Substitutions in a nanobody designed against RsmD

The target was the 16S rRNA (guanine(966)-N(2))-methyltransferase RsmD from Gammaproteobacteria.

Target sequence: MGGQWRGRKLPVPDSPGLRPTTDRVRETLFNWLAPVIVDAQCLDCFAGSGALGLEALSRYAAGATLIEMDRAVSQQLIKNLATLKAGNARVVNSNAMSFLAQKGTPHNIVFVDPPFRRGLLEETINLLEDNGWLA

Starting nanobody, numbered sequentially rather than by an antibody scheme: QVQLVESGGGLVQAGGTLKLSCAASGSISSFNRMAWYRQAPGKQRELVASITRSGRTKYADSVKGRFTISKDNAENTLYLRMNSLKPEDTAVYYCKALRLELGPLSPYWGQGTQVTVSS

In silico complex, binder last:
Amino acid sequence: MGGQWRGRKLPVPDSPGLRPTTDRVRETLFNWLAPVIVDAQCLDCFAGSGALGLEALSRYAAGATLIEMDRAVSQQLIKNLATLKAGNARVVNSNAMSFLAQKGTPHNIVFVDPPFRRGLLEETINLLEDNGWLA
Amino acid sequence: QVQLVESGGGLVQAGGTLKLSCAASGSISSFNRMAWYRQAPGKQRELVASITRSGRTKYADSVKGRFTISKDNAENTLYLRMNSLKPEDTAVYYCKALRLELGPLSPYWGQGTQVTVSS
Repeated sequence: MGGQWRGRKLPVPDSPGLRPTTDRVRETLFNWLAPVIVDAQCLDCFAGSGALGLEALSRYAAGATLIEMDRAVSQQLIKNLATLKAGNARVVNSNAMSFLAQKGTPHNIVFVDPPFRRGLLEETINLLEDNGWLA
Repeated sequence: QVQLVESGGGLVQAGGTLKLSCAASGSISSFNRMAWYRQAPGKQRELVASITRSGRTKYADSVKGRFTISKDNAENTLYLRMNSLKPEDTAVYYCKALRLELGPLSPYWGQGTQVTVSS
């Protein structure tokens, strides 16, 4: 990770469909986000290992909500947040479609990186806009 | 990046018609969703209408039956046709587009165009 947690290594569960994000891809993305990440409220809809949501927090986002359906992955995310003492984050162990169907609060930056499943991207974007999850 | 520029606003009498345009500096076929928002003085910005890449539309209850959202991918332009205008439709109208980048869903906003409906 870059930012305040540079060089930290965290356990990642070996879960089907969990894909790694390389340091280079993550660094490139967050260099692009640099003008807007500080103090941003972030939502990571398909958190997985938390590569995106944790990087946002490391880069001084105001907060992050990480949605992860897999219980074991979710529990590891909770443990990793505790290790980092990240009080401005929460993990939601839920299906993203079910969670986003509720009335939301605006977020400045929303990550949508779903697993291999057709139609999930478009449905997620519709729920985000329709239910007030985007700033 | 992508720029959105609204036009077509102005002063119109109640019952009148206006057509707003939002010209994009790039291809709108890449946007996952486009929308019109409006903000009246002293009020929060509100969704007026939206359209998905596949053409599915949604409307605020206050404009259903009077307003029509559409897009022209060849002209890279989003439209809002506003019929039967009322004084309460007076607002600055904003074009919004959403595109999935390398992970984040990126919103793009126009600068707005004023619509004033006189009685």

All structures and binding effects described here were computed, and would need experiments to confirm them.

The first trial made Lys58His/Leu98Val, in the binder's CDR2 and CDR3 loops. By the model's reckoning, this variant was a weaker binder than the starting sequence. Neither could be placed on the target with confidence, so no contacts explained the difference, and the starting sequence remained the working design.

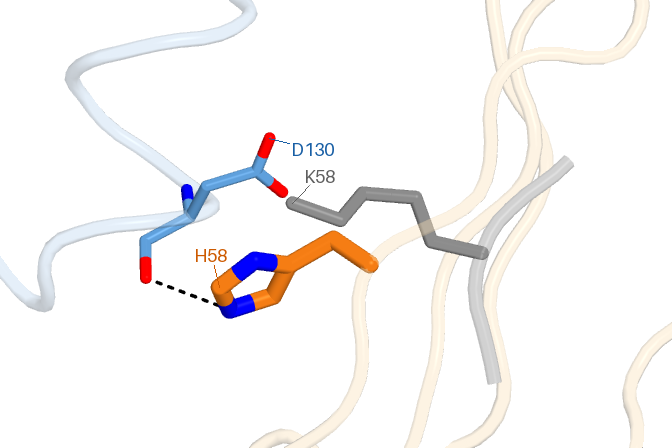
Lys58His beside target Asp130, with the old side chain in gray, the new one in orange and the target in blue. Each close-up shows one of several predicted models, with close polar atoms joined by dashes; the discussion ignores those that don't recur across predictions.

When the binder took on Leu100Phe/Gly103Trp in trial 2, the predicted result was weaker binding. Both substitutions put aromatic rings into CDR3, but with no reliable pose before or after, the cause stayed unclear. Neither was kept.

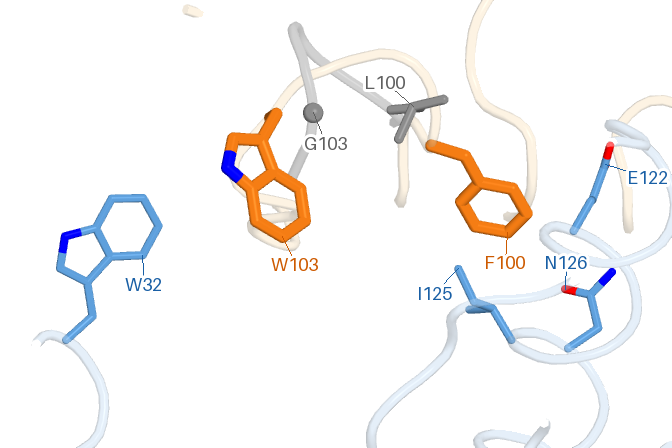
Leu100Phe/Gly103Trp with the two binders superimposed, near target Trp32, Glu122, Ile125 and Asn126.

Trial 3, Arg56Lys/Leu100Asn, was flagged by the prediction as a possible affinity gain. The binder now had a well-defined pose, with its Asn100 in CDR3 lying against target Glu122 and its Lys56 in CDR2 making no lasting contact. A small polar amide may have suited that acidic neighbor better than leucine did, although the two substitutions were never separated. Both entered the working design.

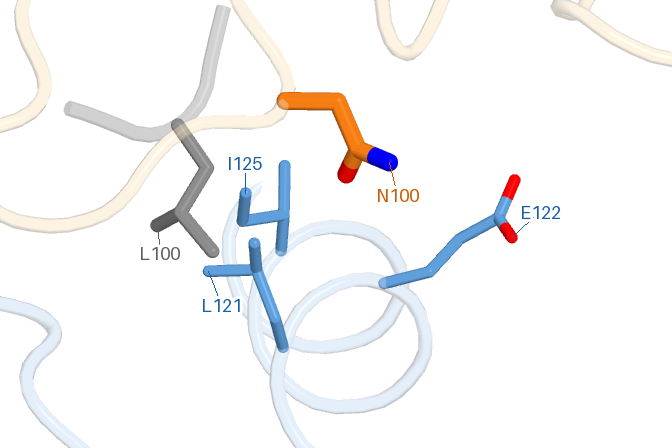
Leu100Asn with the two binders superimposed, near target Leu121, Glu122 and Ile125.

In trial 4, the CDR3 variant Leu102Met/Gly103Tyr was reckoned by the model to be about as good a binder as the working design. Binder Leu102 had touched target Pro114, Arg117 and Leu121, while Gly103 formed a backbone-to-backbone hydrogen bond with target Val112. Met102 took over that bond and lay against target Asp113 and Leu121, and Tyr103 reached target Val25, Leu29, Leu52, Phe111 and Asp113. The loop seemed to have traded one arrangement for a comparable one, and the pair was not adopted.

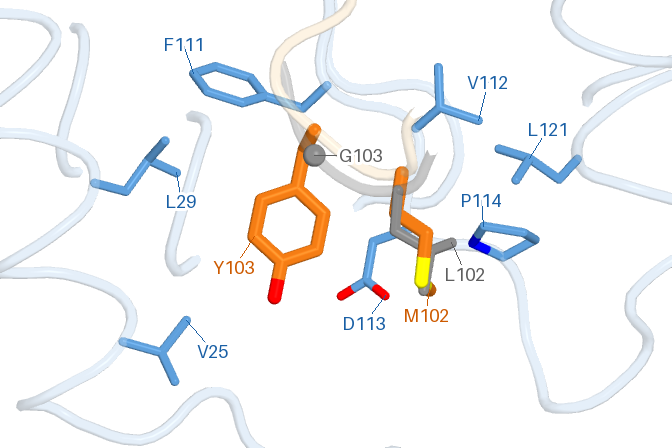
Leu102Met/Gly103Tyr among target Val25, Leu29, Phe111, Val112, Asp113, Pro114 and Leu121.

With Gly103Tyr/Leu105Ser in trial 5, the expected result was a large loss of binding. Leu105, also in CDR3, had hydrogen-bonded through its backbone to the target strand at Val110 and rested its side chain on target Ile125 and Leu134. The variant had no dependable pose and was dropped. Since Tyr103 had been tolerated in trial 4, suspicion fell on replacing a hydrophobic leucine with a small polar serine, though that change was not tested alone.

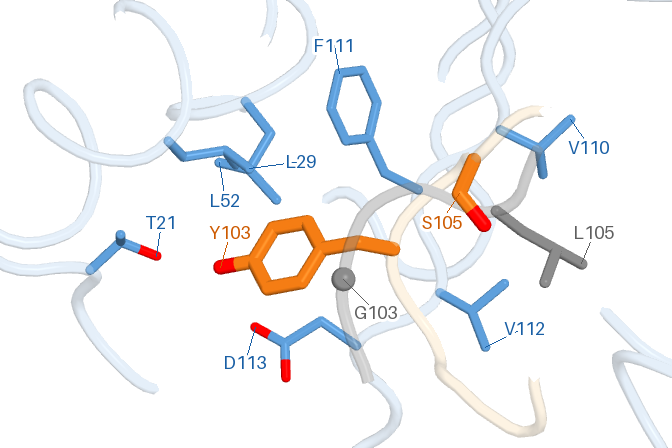
Gly103Tyr/Leu105Ser overlaid on the earlier pose, with target residues including Leu29, Val110, Phe111 and Val112.

Trial 6, Asn100Arg/Leu105Ile, was flagged as making little difference to predicted affinity. Where binder Asn100 had touched target Glu122, Arg100 hydrogen-bonded to the backbone of target Val112 and leaned on Leu121. Binder Ile105 kept the bond to target Val110 and the contact with Ile125, exchanging Leu134 for Val112. Elsewhere, binder Arg33 gained contacts with target Asn126, and framework Tyr37 with target Glu129. A similar hydrophobe thus appeared acceptable at position 105, but the working design stayed as it was.

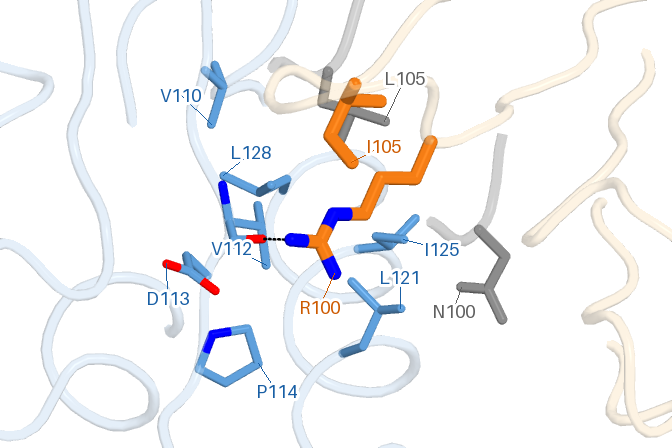
Asn100Arg/Leu105Ile with target Val110, Val112, Asp113, Pro114, Leu121, Ile125 and Leu128.

The model judged Leu98Ala, in trial 7, a far weaker binder than the working design. Binder Leu98 had nestled against Ile125 and Glu129 on a target helix and Leu134 in the loop beyond. Alanine's methyl group was probably too short to fill that space, and the variant lost its defined pose. Leucine stayed.

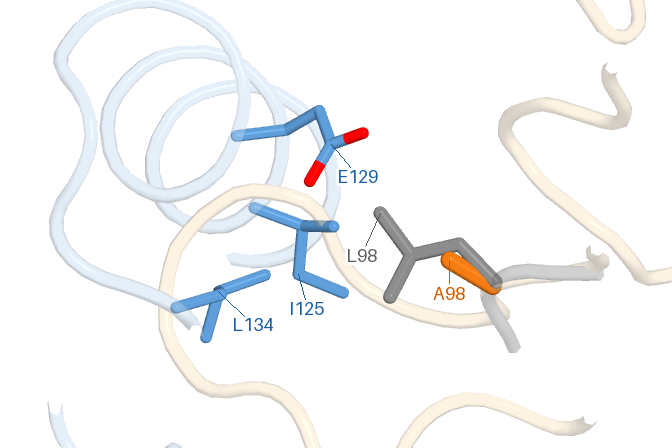
Leu98Ala overlaid on the earlier pose, with target Ile125, Glu129 and Leu134.

Giving CDR3 the Arg99Leu substitution in trial 8 brought a predicted improvement in binding. Arginine and leucine alike only grazed target Ile125, so the contacts did not explain the gain. Leu99 was carried forward.

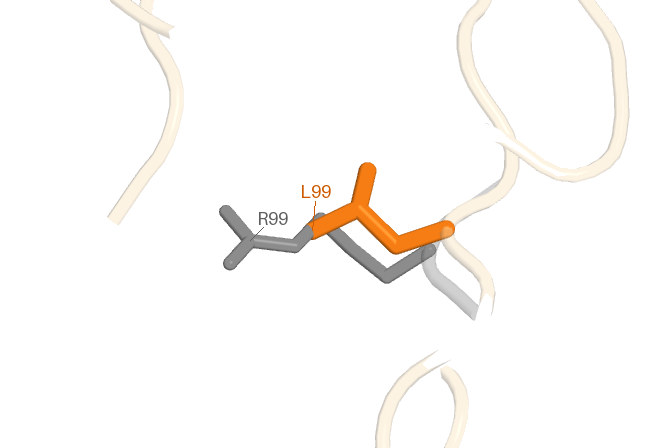
Arg99Leu, with no target residue near enough to be drawn.

Trial 9, Gly103Arg, drew a flag for a large loss of computed affinity. The binder's glycine had paired its backbone with target Val112, whereas the arginine variant could not be placed reliably and was discarded. Size alone seemed an incomplete explanation, because tyrosine had once been accommodated here. A positive charge may have been a poor match for the largely hydrophobic patch that the tyrosine had reached.

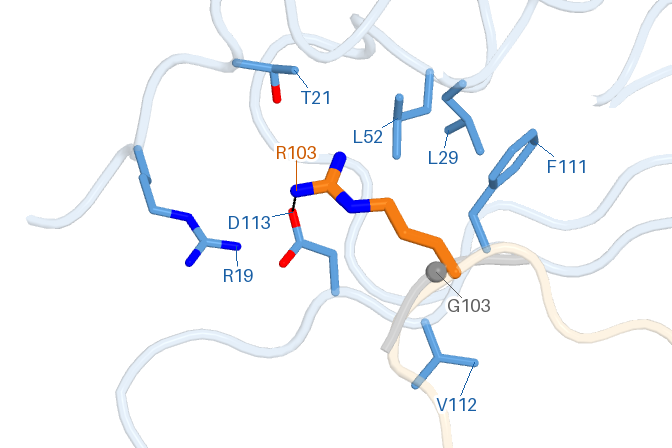
Gly103Arg among target Arg19, Thr21, Leu29, Leu52, Phe111, Val112 and Asp113.

Lys96Pro, at the base of CDR3, made a much weaker binder in trial 10 by the model's estimate. Binder Lys96 had formed a salt bridge with target Glu129, and the variant had no clear pose. Proline both removes the charge and restricts the backbone, so either effect could have been responsible. Lysine was retained.

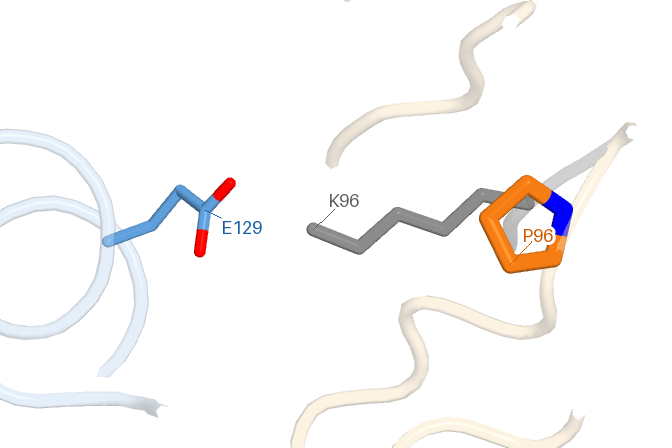
Lys96Pro overlaid on the earlier pose, beside target Glu129.

When trial 11 introduced Arg33Tyr/Arg53Ser, the modelled result was a steep fall in binding. Binder Arg33, in CDR1, had hydrogen-bonded to target Asn126, lain against Glu129 and formed a salt bridge with Asp130. Binder Arg53, in CDR2, had paired with target Glu122. Removing both positive charges opposite this acidic helix plausibly explained why the pose became uncertain, but their shares could not be separated. Both arginines stayed.

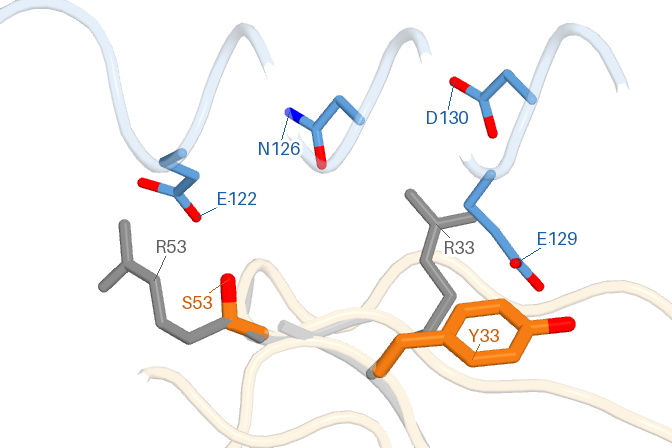
Arg33Tyr/Arg53Ser overlaid on the earlier pose, with target Glu122, Asn126, Glu129 and Asp130.

Leu98Ser, in trial 12, was flagged for a large predicted loss of affinity. The binder leucine's contacts with target Ile125, Glu129 and Leu134 again gave way to an unresolved pose, and the variant was set aside. Alanine and serine had now each fared badly alone, suggesting that this site needed leucine's hydrophobic bulk.

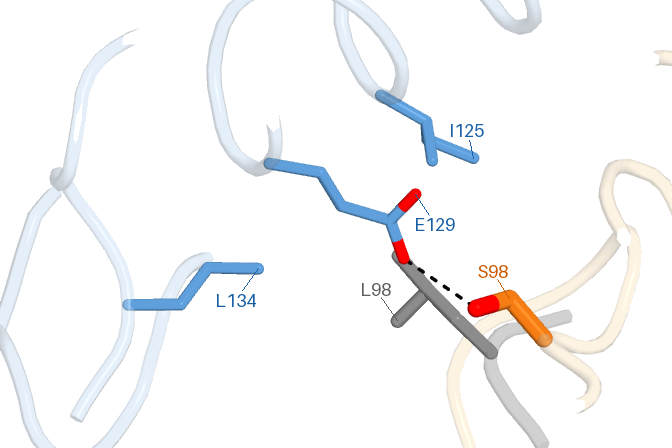
Leu98Ser with target Ile125, Glu129 and Leu134.

In trial 13, Pro104Leu in CDR3 was, by the model's reckoning, a far stronger binder than the working design. The proline had touched target Leu29, Trp32, Leu33 and Phe111. Leucine kept all of these but Trp32, which was picked up by binder Glu101, while binder Leu102 gained contact with target Thr28. Leucine may have fitted the hydrophobic surface between helix and strand better, or releasing proline's constraint may have let the neighboring residues settle. Leu104 joined the working design.

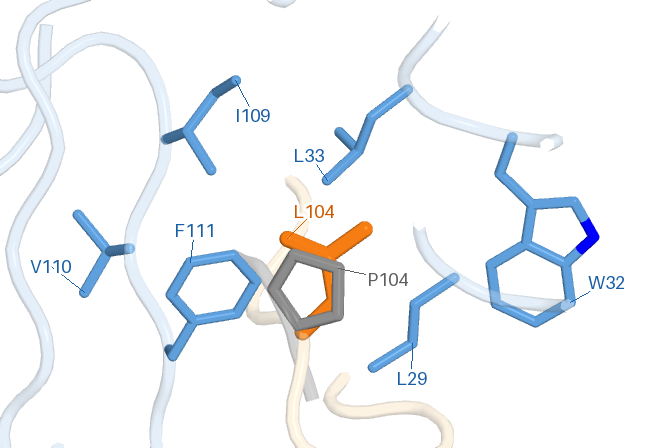
Pro104Leu among target Leu29, Trp32, Leu33, Ile109, Val110 and Phe111.

With Leu105Met in trial 14, binding was expected to weaken. The binder's methionine preserved the backbone bond to target Val110 and the contacts with Val112 and Ile125, and added packing against Val110, but no longer touched Leu134. Ile105 had also given up that contact without a net penalty, albeit alongside another substitution, so methionine's flexible, unbranched shape may have mattered more. Leucine was kept.

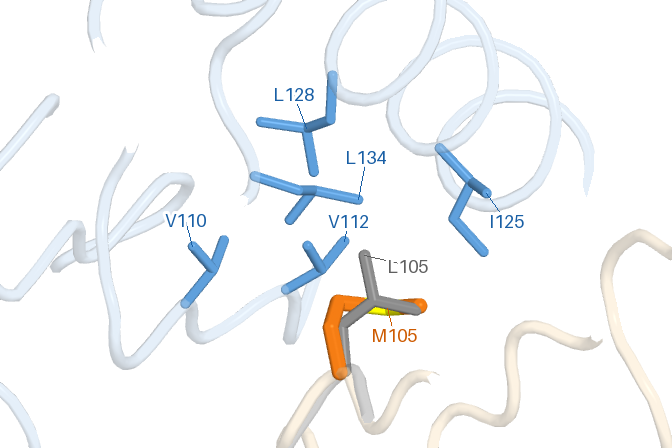
Leu105Met with target Val110, Val112, Ile125, Leu128 and Leu134.

The prediction flagged trial 15, Leu102Ser/Gly103Leu, as a possible affinity loss. Binder Leu102 by now lay across target Thr28, Leu29 and Trp32, whereas serine merely brushed Leu29, and binder Glu101 lost touch with target Trp32. Binder Leu103 kept the backbone bond to target Val112 and added contacts with Leu52 and Asp113. Those additions apparently did not make up for uncovering the helix, though neither substitution was isolated. The pair was dropped.

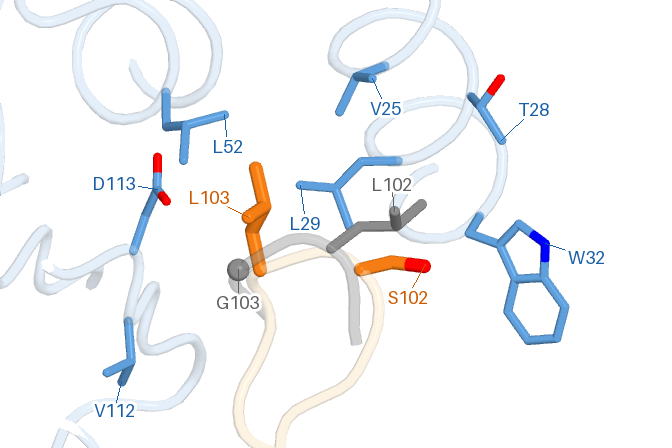
Leu102Ser/Gly103Leu with target Val25, Thr28, Leu29, Trp32, Leu52, Val112 and Asp113.

Arg33Gly/Asn100Phe, in trial 16, was computed to be a far weaker binder than the working design. Glycine lost the arginine's hold on target Asn126, Glu129 and Asp130. Binder Phe100 touched target Val112 and Leu121 but lacked the hydrogen bond that Asn100 by then made to the Val112 backbone. Binder Thr52 and Ser54 also lost contacts with target Glu122, as did binder Leu98 with target Ile125. The grip along the acidic helix seemed to have loosened broadly, and neither substitution was kept.

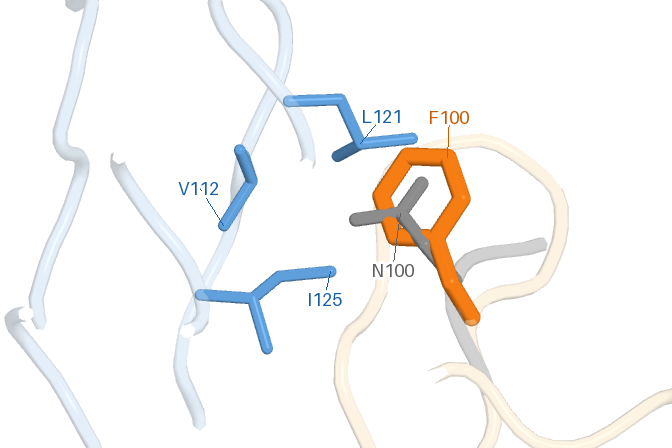
Asn100Phe with target Val112, Leu121 and Ile125.

When the binder took on Arg53Lys in trial 17, the predicted result was essentially unchanged binding. Binder Arg53 now only skimmed target Glu122, and lysine did the same. Keeping the charge at a marginal contact presumably altered little, and the working design stood.

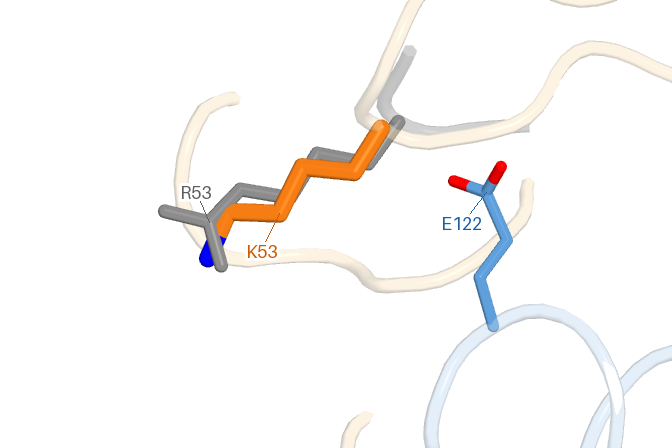
Arg53Lys beside target Glu122.

The best design overall came from trial 13 and carried Arg56Lys/Arg99Leu/Leu100Asn/Pro104Leu. It had a confidently modelled interface and was predicted to bind far better than the starting nanobody.

Final sequence: QVQLVESGGGLVQAGGTLKLSCAASGSISSFNRMAWYRQAPGKQRELVASITRSGKTKYADSVKGRFTISKDNAENTLYLRMNSLKPEDTAVYYCKALLNELGLLSPYWGQGTQVTVSS

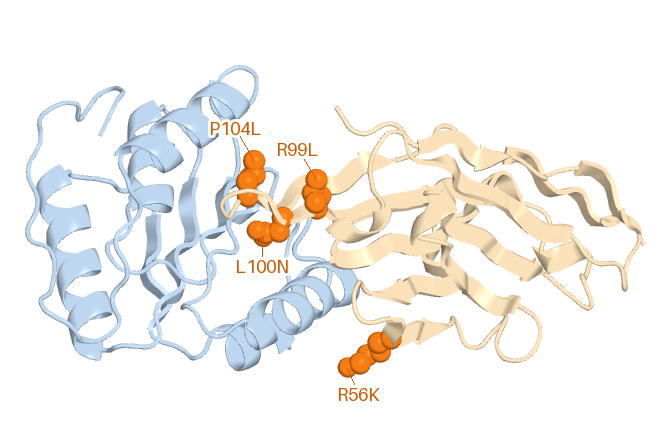
The whole final complex, with the target in pale blue, the binder in pale orange and side chains that differ from the start as orange spheres.

Against this target, the predictions favored a CDR3 that paired its backbone with the target's, through binder Gly103 to Val112 and binder Leu105 to Val110, and surrounded those bonds with leucines. Binder Leu102 and Leu104 covered the surface around target Leu29 and Phe111, while binder Leu98 and Leu105 covered target Ile125 and Leu134. Leucine was also preferred to arginine at binder position 99, for no visible reason, and position 100 appeared suited to a hydrogen-bond donor such as asparagine.

The favored design met the target's acidic helix with positive and polar side chains. Binder Arg33 and Lys58 paired with target Asp130, binder Lys96 and Tyr37 engaged target Glu129, and binder Thr52 and Ser54 hydrogen-bonded to target Glu122. In the binder, the predictions argued against small residues at 98, proline at 96 or 104, arginine at 103 and methionine at 105. Less directly, from paired substitutions, they also discouraged serine at 102 or 105 and giving up Arg33.